# Design review: a helical minibinder for a Shimia CENP-V/GFA domain-containing protein

Target, the CENP-V/GFA domain-containing protein from Shimia (possibly one domain of it): MSGRDIAIACRCGAFRAEIQDASPKTGSHLICYCKDCQAGAHALGADEILKPRGGSDIFQTLPNRFRIVAGAEHLACLRLSPKGVLRWYASCCDTPVCTTLPSPKLAFVGVLTALMQGDDVGQMIGPVTTVVHTKFAQPGPGTLRDRGFAKLGLQVLRRHFGAVLKGTARDTPFFDDARQPVVEPRILTLAERQAATPD

Starting binder, 78 residues: RRRRRRRRRYSRKFRRFLRKFSRLLKAFFKYLRHPADDNDDLEELEEILLEFEDLLTDDDDPEVRADLKDFIRDLADQ

Here is the predicted structure of the unmutated complex.
């Protein structure tokens, strides 16, 4: 029995969740520099969650491991465009929390590690094994190189099909039984998206 | 260290899954590269996933479930 649950809290503390049984086996630790991840943080006025040069530090795992423990009424959802991923945030303080794909048919959630609580988070989620979209990183010192993209993709699919075998792939707090988001996403206008998207 | 398992032939039903797996990988990686704008690859991925759900609900085919378990293990080795 694993006791390696990770607590998550928004900036003001009213929204709280946990990732159950977090480890390098149950999720993948990645940094994404894509413009949409940067824009999502900018749109919520939450630039402080980004790493230097605009990276989002993410633990990708199964939605059945994400449990809201308090403040579910603060869960909100943003999309940068009508086709974009669902960007879940805590509306009490506009704290970005995680992303899901537009539908729940592939079991996928990317949780921002900036919200994780505790001194041992790095040991629990393991080292960064994947870095993607570094060509969109903001100017800064050091060389960033993409790595681990194929490994991440295979790990996501492996976890999904493992959940299918266990009968848990459909367990998610983000979508209802009709496979609709539990909160109606707010889709940015083109002007809002342009204002949030870095150069 | 335990010896490497001998690779076995997959069942006929599971080989249908494998023939579509390259399309699944291509669609998924293309979607990950452009997650906001790639409905065609997401739609193809979802179709393939629904086919896998149908395959895995067949209680009369334990070979398919064993094949999937072995396949998942092989993915972890990559």
């Amino acid at each position: 029995m694993s006791g390696r649950d990770i607590a998550i809290a928004c900036r003001c503390g009213a929204f709280r969740a946990e990732i159950q049984d977090a480890s390098p086996k149950t999720g993948s630790h990645l940094i994404c520099y894509c413009k949409d991840c940067q824009a999502g943080a900018h749109a919520l006025g939450a630039d402080e969650i980004l790493k230097p040069r605009g990276g989002s530090d993410i633990f990708q795992t199964l939605p059945n491991r994400f449990r809201i423990v308090a403040g579910a009424e603060h869960l909100a959802c943003l999309r940068l465009s009508p086709k974009g991923v669902l960007r879940w945030y805590a509306s009490c303080c506009d704290t970005p929390v995680c992303t899901t794909l537009p539908s729940p048919k592939l079991a996928f959630v990317g949780v921002l590690t900036a919200l994780m609580q505790g001194d041992d988070v790095g040991q629990m989620i393991g080292p960064v094994t994947t870095v993607v979209h570094t060509k969109f990183a903001q100017p800064g010192p050091g060389t960033l190189r993409d790595r681990g993209f194929a490994k991440l993709g295979l790990q996501v699919l492996r976890r999904h099909f493992g959940a299918v075998l266990k009968g848990t792939a459909r367990d998610t707090p983000f979508f209802d039984d009709a496979r609709q988001p539990v909160v109606e996403p707010r889709i940015l206008t083109l002007a809002e998206r342009q204002a949030a998207t870095p150069d | 260290r335990r010896r490497r398992r001998r690779r076995r032939r997959y069942s006929r039903k599971f080989r249908r899954f494998l023939r579509k797996f390259s399309r699944l990988l291509k669609a998924f990686f293309k979607y990950l590269r452009h997650p906001a704008d790639d409905n065609d690859d997401l739609e193809e991925l979802e179709e393939i996933l629904l086919e896998f759900e149908d395959l895995l609900t067949d209680d009369d085919d334990p070979e398919v479930r064993a094949d999937l378990k072995d396949f998942i293990r092989d993915l972890a080795d990559q």

The site comprised a largely hydrophobic helical stretch of the target, Phe149 to Leu165, and neighboring loops carrying Lys83 to Val85, Leu101 to Phe108, and His133. The binder approached it with three helices. All structures and outcomes here were computed, and none was measured. Each design was built on and compared with the reference, the best design up to that point.

## 1. p.Leu68Ile + p.Leu75Lys

In binder helix 3, Leu68 rested on target Leu165 and Leu75 on target Arg158. Computed binding was essentially unchanged, and the starting binder remained the reference. Neither new side chain held a steady contact, suggesting that the originals were dispensable, although a new hydrogen bond from binder Glu53 to target His160 may have compensated.

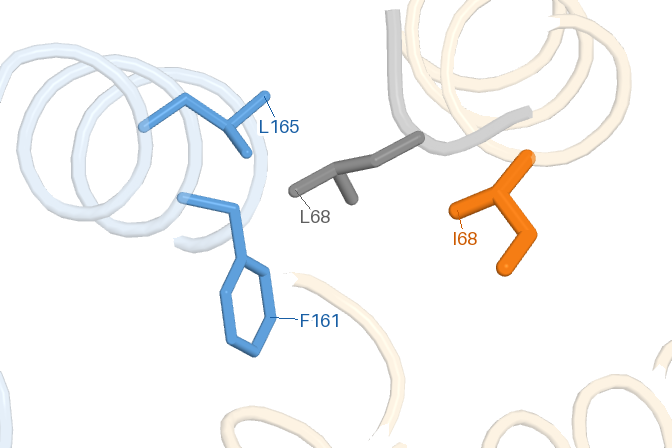
p.Leu68Ile near target Phe161 and Leu165, with the old side chain gray, the new one orange and target residues blue. Each close-up shows one of several predicted models, with close polar atoms joined by dashes; the text counts only contacts that most of the models share.

## 2. p.Tyr31Asn

Tyr31, in binder helix 1, lay against target Leu101. Computed binding fell sharply, and the mutation was dropped. No reliable complex was predicted. Small, polar asparagine may have been unable to replace the ring in covering hydrophobic surface or supporting the binder's fold.

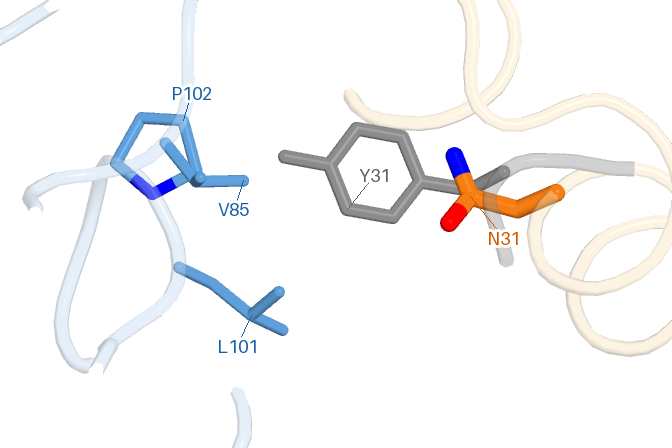
p.Tyr31Asn beside target Val85, Leu101 and Pro102.

## 3. p.Arg33Ser

Arg33 of binder helix 1 only grazed target His133 and Phe149. The modelled interaction held level, so the reference stood. Serine brushed the same residues, implying that neither length nor positive charge mattered much at this edge.

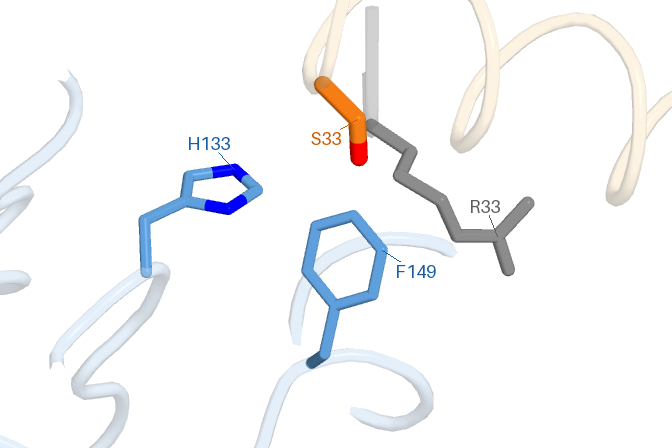
p.Arg33Ser with target His133 and Phe149.

## 4. p.Asn39Ile + p.Leu56Phe

In binder helix 2, Asn39 had marginal contact with target Lys83, as did Leu56 with target Val164. The calculation showed no clear preference, and neither mutation was kept. Both larger side chains settled against those partners, while binder Leu25 lost target Leu154. Extra packing at the rim apparently offered little net benefit.

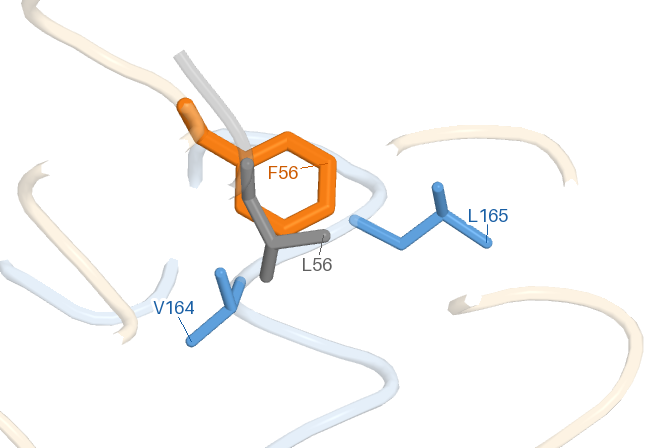
p.Leu56Phe next to target Val164 and Leu165.

## 5. p.Leu25Arg + p.Arg65Val + p.Ile72Tyr + p.Leu75Tyr

Leu25, in binder helix 1, touched target Leu154 and Leu157. In helix 3, Arg65 hydrogen-bonded to the backbone of target Leu165, Ile72 met target Arg158, Phe161 and Leu165, and Leu75 met Arg158. Predicted binding stayed about the same, as did the reference.

Arg25 retained only target Leu157, and Val65 had no steady partner. Tyr72 traded target Phe161 for Gly162, while Tyr75 gained packing and a backbone hydrogen bond with target Leu154. Gains and losses may have cancelled.

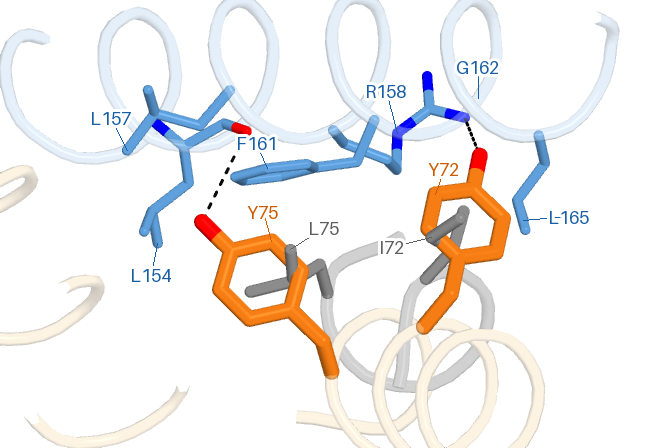
p.Ile72Tyr + p.Leu75Tyr along target Leu154, Leu157, Arg158, Phe161, Gly162 and Leu165.

## 6. p.Leu45Phe

Leu45, in binder helix 2, scarcely reached target Leu106. Computed binding went up greatly, and this design became the reference.

Phe45 packed against both Leu106 and Leu157 of the target, probably filling a hydrophobic gap between loop and helix that leucine had left open. Elsewhere, binder Asp40 formed a salt bridge with target Lys83, and binder Glu53 gained a hydrogen bond to target His160 while losing its salt bridge to Arg170.

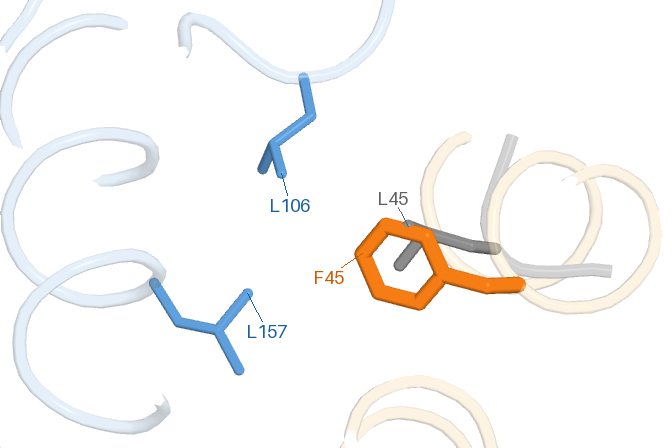
p.Leu45Phe with target Leu106 and Leu157.

## 7. p.Asp37Lys + p.Lys69Met

Binder loop residue Asp37 touched target Gly84, hydrogen-bonded to Ser81 and formed a salt bridge with Arg193, but also sat near the target's like-charged Asp36. Lys69, in binder helix 3, skimmed target Leu165. The modelled interaction got stronger, and both mutations entered the reference.

Lys37 made no steady contact, whereas Met69 packed on target Phe161 and Leu165. Relief of charge repulsion or added hydrophobic contact could have helped, but the two were not separated.

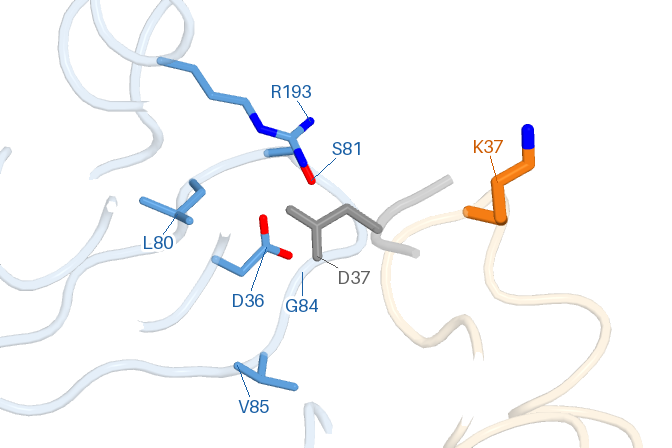
p.Asp37Lys near target Asp36, Leu80, Ser81, Gly84, Val85 and Arg193.

## 8. p.Leu49Phe

Leu49, in binder helix 2, sat against target Leu106 and Phe161. The mutation was strongly disfavored by the calculation and was discarded. The complex could not be modelled with confidence. Leucine probably filled this space already, leaving no room for a rigid ring.

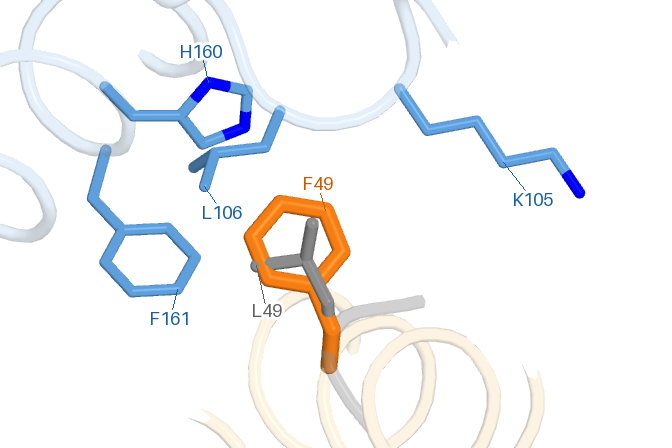
p.Leu49Phe among target Lys105, Leu106, His160 and Phe161.

## 9. p.Leu32Phe + p.Leu42Met + p.Ile72Met + p.Arg73Tyr

Leu32, in binder helix 1, contacted target Phe149, and Leu42, in helix 2, contacted target Pro102. Binder Ile72 and Arg73 both leaned on target Arg158. This design was a poorer predicted binder and was set aside.

Phe32 added target Leu101, Leu106 and Phe108. Met42 shifted to target Leu101 and Met72 to Phe161, while Tyr73 stayed on Arg158. Binder Phe28 lost target Leu106, and binder Tyr31 lost Leu101. The new side chains may have displaced their neighbors, though no single mutation could be blamed.

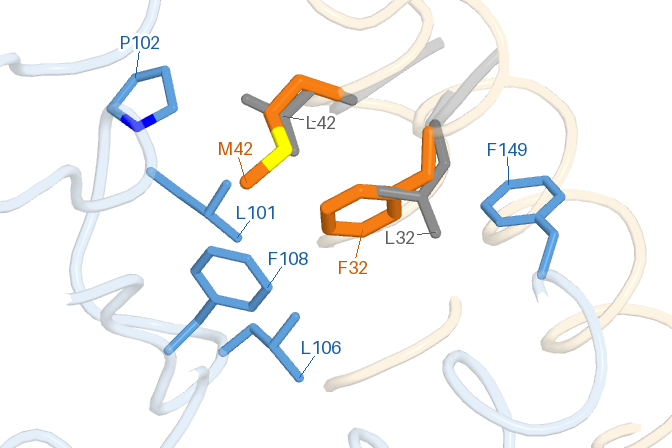
p.Leu32Phe + p.Leu42Met with target Leu101, Pro102, Leu106, Phe108 and Phe149.

## 10. p.Ala36Gly + p.Asp54Glu + p.Met69Glu + p.Arg73Asp

Binder loop residue Ala36 lightly touched target Asp36, Ser81 and Arg193, and binder Asp54 had no steady partner. In helix 3, Met69 covered target Phe161 and Leu165, and Arg73 met target Arg158. Computed binding hardly moved, and the reference was retained.

Gly36 stayed marginal, Glu54 and Asp73 held no contact, and Glu69 only grazed target Leu165. Met69's packing thus appeared dispensable, hinting that p.Asp37Lys had mattered more in design 7.

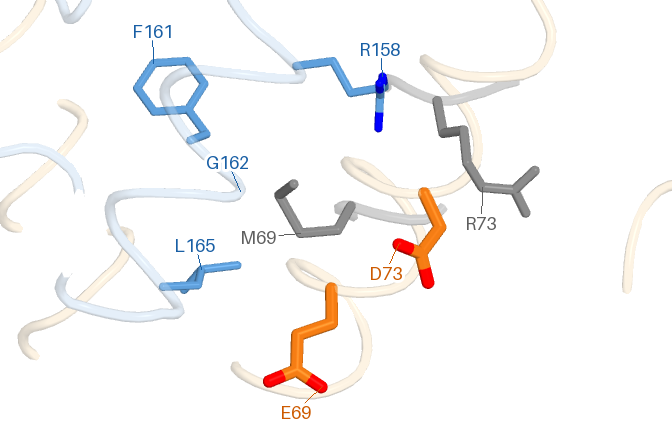
p.Met69Glu + p.Arg73Asp facing target Arg158, Phe161, Gly162 and Leu165.

## 11. p.Glu53Thr + p.Leu75Gln

Glu53, in binder helix 2, hydrogen-bonded to target His160 and packed on Phe161 and Val164. Binder Leu75 touched target Leu154. The design was expected to be a much weaker binder and was not kept.

No dependable binding pose emerged. Since position 75 had tolerated lysine and tyrosine in earlier combinations, Thr53 was the likelier cause. Threonine lacks glutamate's reach and charge, and its β-branching suits helices less well.

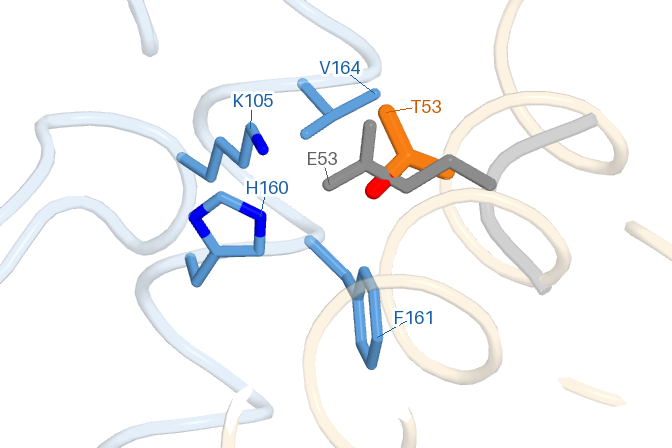
p.Glu53Thr, overlaid on the reference pose, with target Lys105, His160, Phe161 and Val164.

## 12. p.Phe28Thr + p.Phe29Met + p.Asp38Glu + p.Glu53Val

In binder helix 1, Phe28 contacted target Leu106, Gly153, Val156 and Leu157, and Phe29 covered target Phe149, Ala150 and Gly153. Binder loop residue Asp38 brushed target Lys83, while binder Glu53 engaged His160, Phe161 and Val164. The modelled interaction got far weaker, leaving the reference in place.

The prediction gave no trustworthy complex. Removing the central rings and again shortening position 53 were both plausible causes, and their effects could not be disentangled.

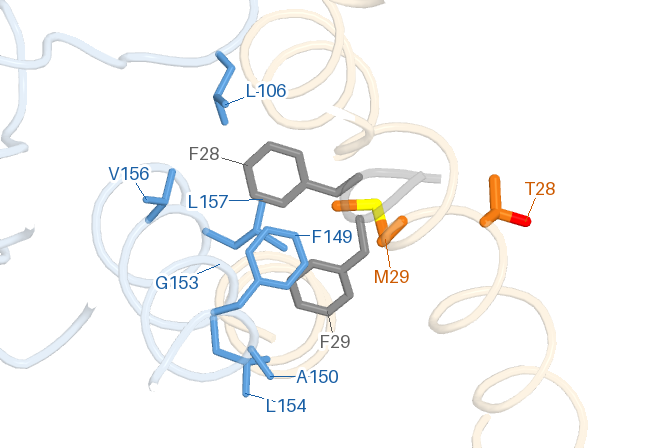
p.Phe28Thr + p.Phe29Met, overlaid on the reference pose, with target Leu106, Phe149, Ala150, Gly153, Leu154, Val156 and Leu157.

## 13. p.Leu25Ala + p.Leu32Phe + p.Asn39Glu + p.Leu42Gln

Binder Leu25 rested on target Leu154, Leu32 on target Phe149, and Leu42 on target Pro102, while binder Asn39 just reached target Lys83. The combination was favored by the calculation and became the reference.

Phe32 spread across target Phe108, Phe149, Leu152, Gly153 and Val156, and Glu39 packed against target Lys83. Ala25 lost contact, and Gln42 only skimmed target Pro102 and Ser103. Phe32 had sat differently in the disfavored design 9, so any benefit from it probably depended on its neighbors. Binder Tyr31 also let go of target Leu101, which binder Pro35 picked up, so that tyrosine contact alone may not explain design 2.

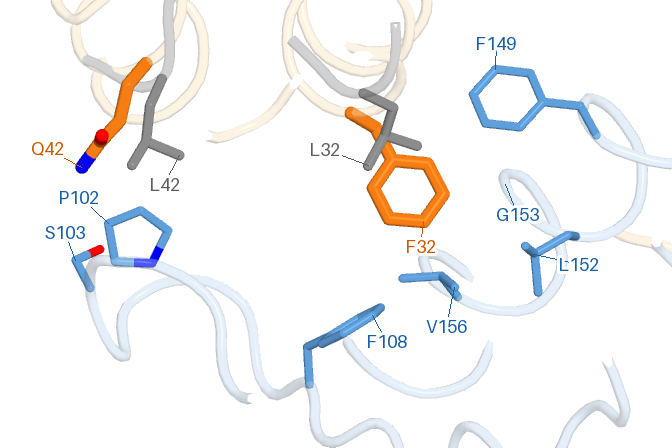
p.Leu32Phe + p.Leu42Gln with target Pro102, Ser103, Phe108, Phe149, Leu152, Gly153 and Val156.

## 14. p.Phe28Leu

Binder Phe28 spanned target Leu106, Gly153, Val156 and Leu157. Computed binding went down, so phenylalanine stayed. Leu28 kept only Gly153 and Leu157, and binder Phe32 slipped off target Leu152 and Gly153. Hydrophobicity alone seemed insufficient, with the ring's breadth needed to bridge the target's loop and helix.

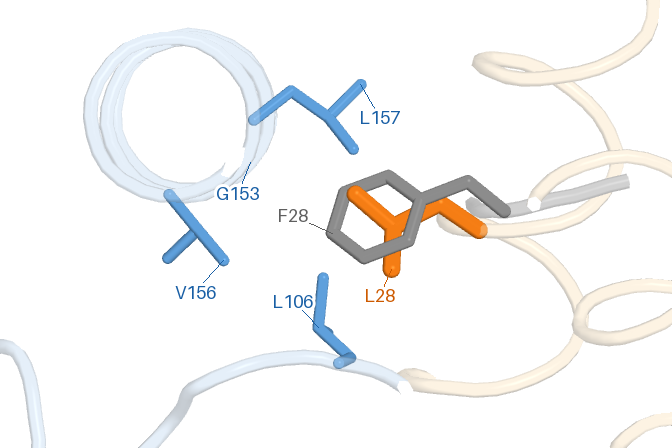
p.Phe28Leu against target Leu106, Gly153, Val156 and Leu157.

## 15. p.Phe21Tyr + p.Phe29Leu

In binder helix 1, Phe21 packed on target Leu157, and Phe29 on target Phe149, Ala150, Gly153 and Leu154. The pair gave a poorer predicted binder and was not adopted.

Tyr21 left Leu157 and only brushed target Leu154 and Phe161, while Leu29 no longer reached Leu154. Binder Leu75 and Ala76 also lost contacts with the target helix. A hydroxyl on a nonpolar surface, a smaller side chain, or both may have been responsible.

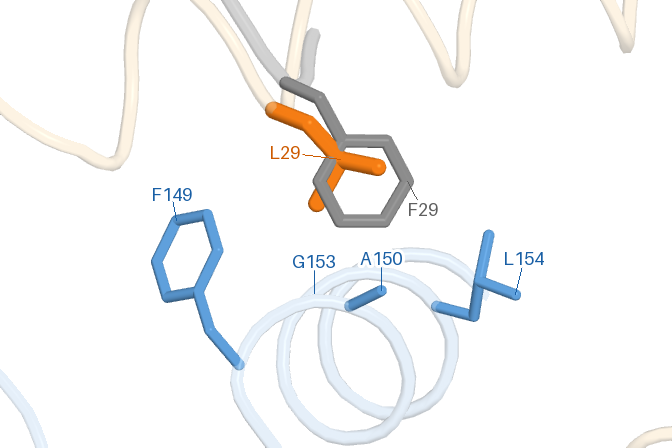
p.Phe29Leu over target Phe149, Ala150, Gly153 and Leu154.

## The resulting binder

Design 13 was the best overall, with a confidently modelled interface and far stronger predicted binding than the start. It carried p.Leu25Ala + p.Leu32Phe + p.Asp37Lys + p.Asn39Glu + p.Leu42Gln + p.Leu45Phe + p.Lys69Met.

Final sequence: RRRRRRRRRYSRKFRRFLRKFSRLAKAFFKYFRHPAKDEDDQEEFEEILLEFEDLLTDDDDPEVRADLMDFIRDLADQ

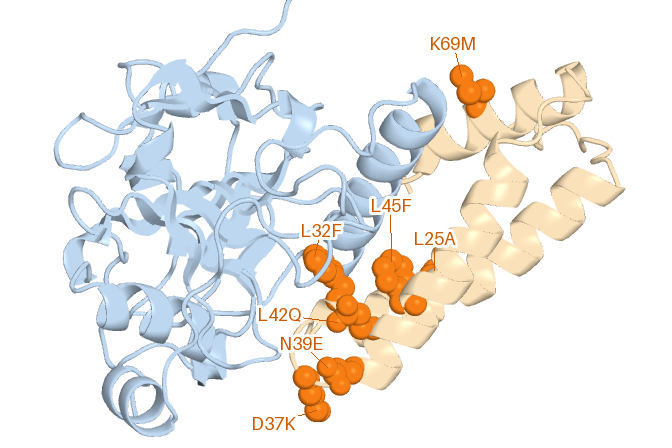
The final complex, with the target pale blue, the binder pale orange and side chains that differ from the start as orange spheres.

## What the target asked of a binder

The predictions favored broad aromatic coverage of the target helix around Gly153 and of nearby Leu106. The best evidence was for phenylalanine at binder positions 28 and 45, each tested alone. Phe21, Phe29 and Phe32 extended that surface, though they were changed only in combinations. Binder position 49 favored leucine over an aromatic ring, and position 31 favored tyrosine over asparagine.

At the polar edge, the models supported a long glutamate at binder position 53, reaching target His160. Binder Glu46 paired with target Ser103 and Lys105 but was never varied. Binder position 33 and much of helix 3 appeared tolerant.

The calculations argued against shrinking the central rings, crowding position 49, placing short β-branched residues at 53 and, more tentatively, keeping an acid at binder position 37 near target Asp36. They rewarded added bulk most clearly where it appeared to fill an empty hydrophobic space.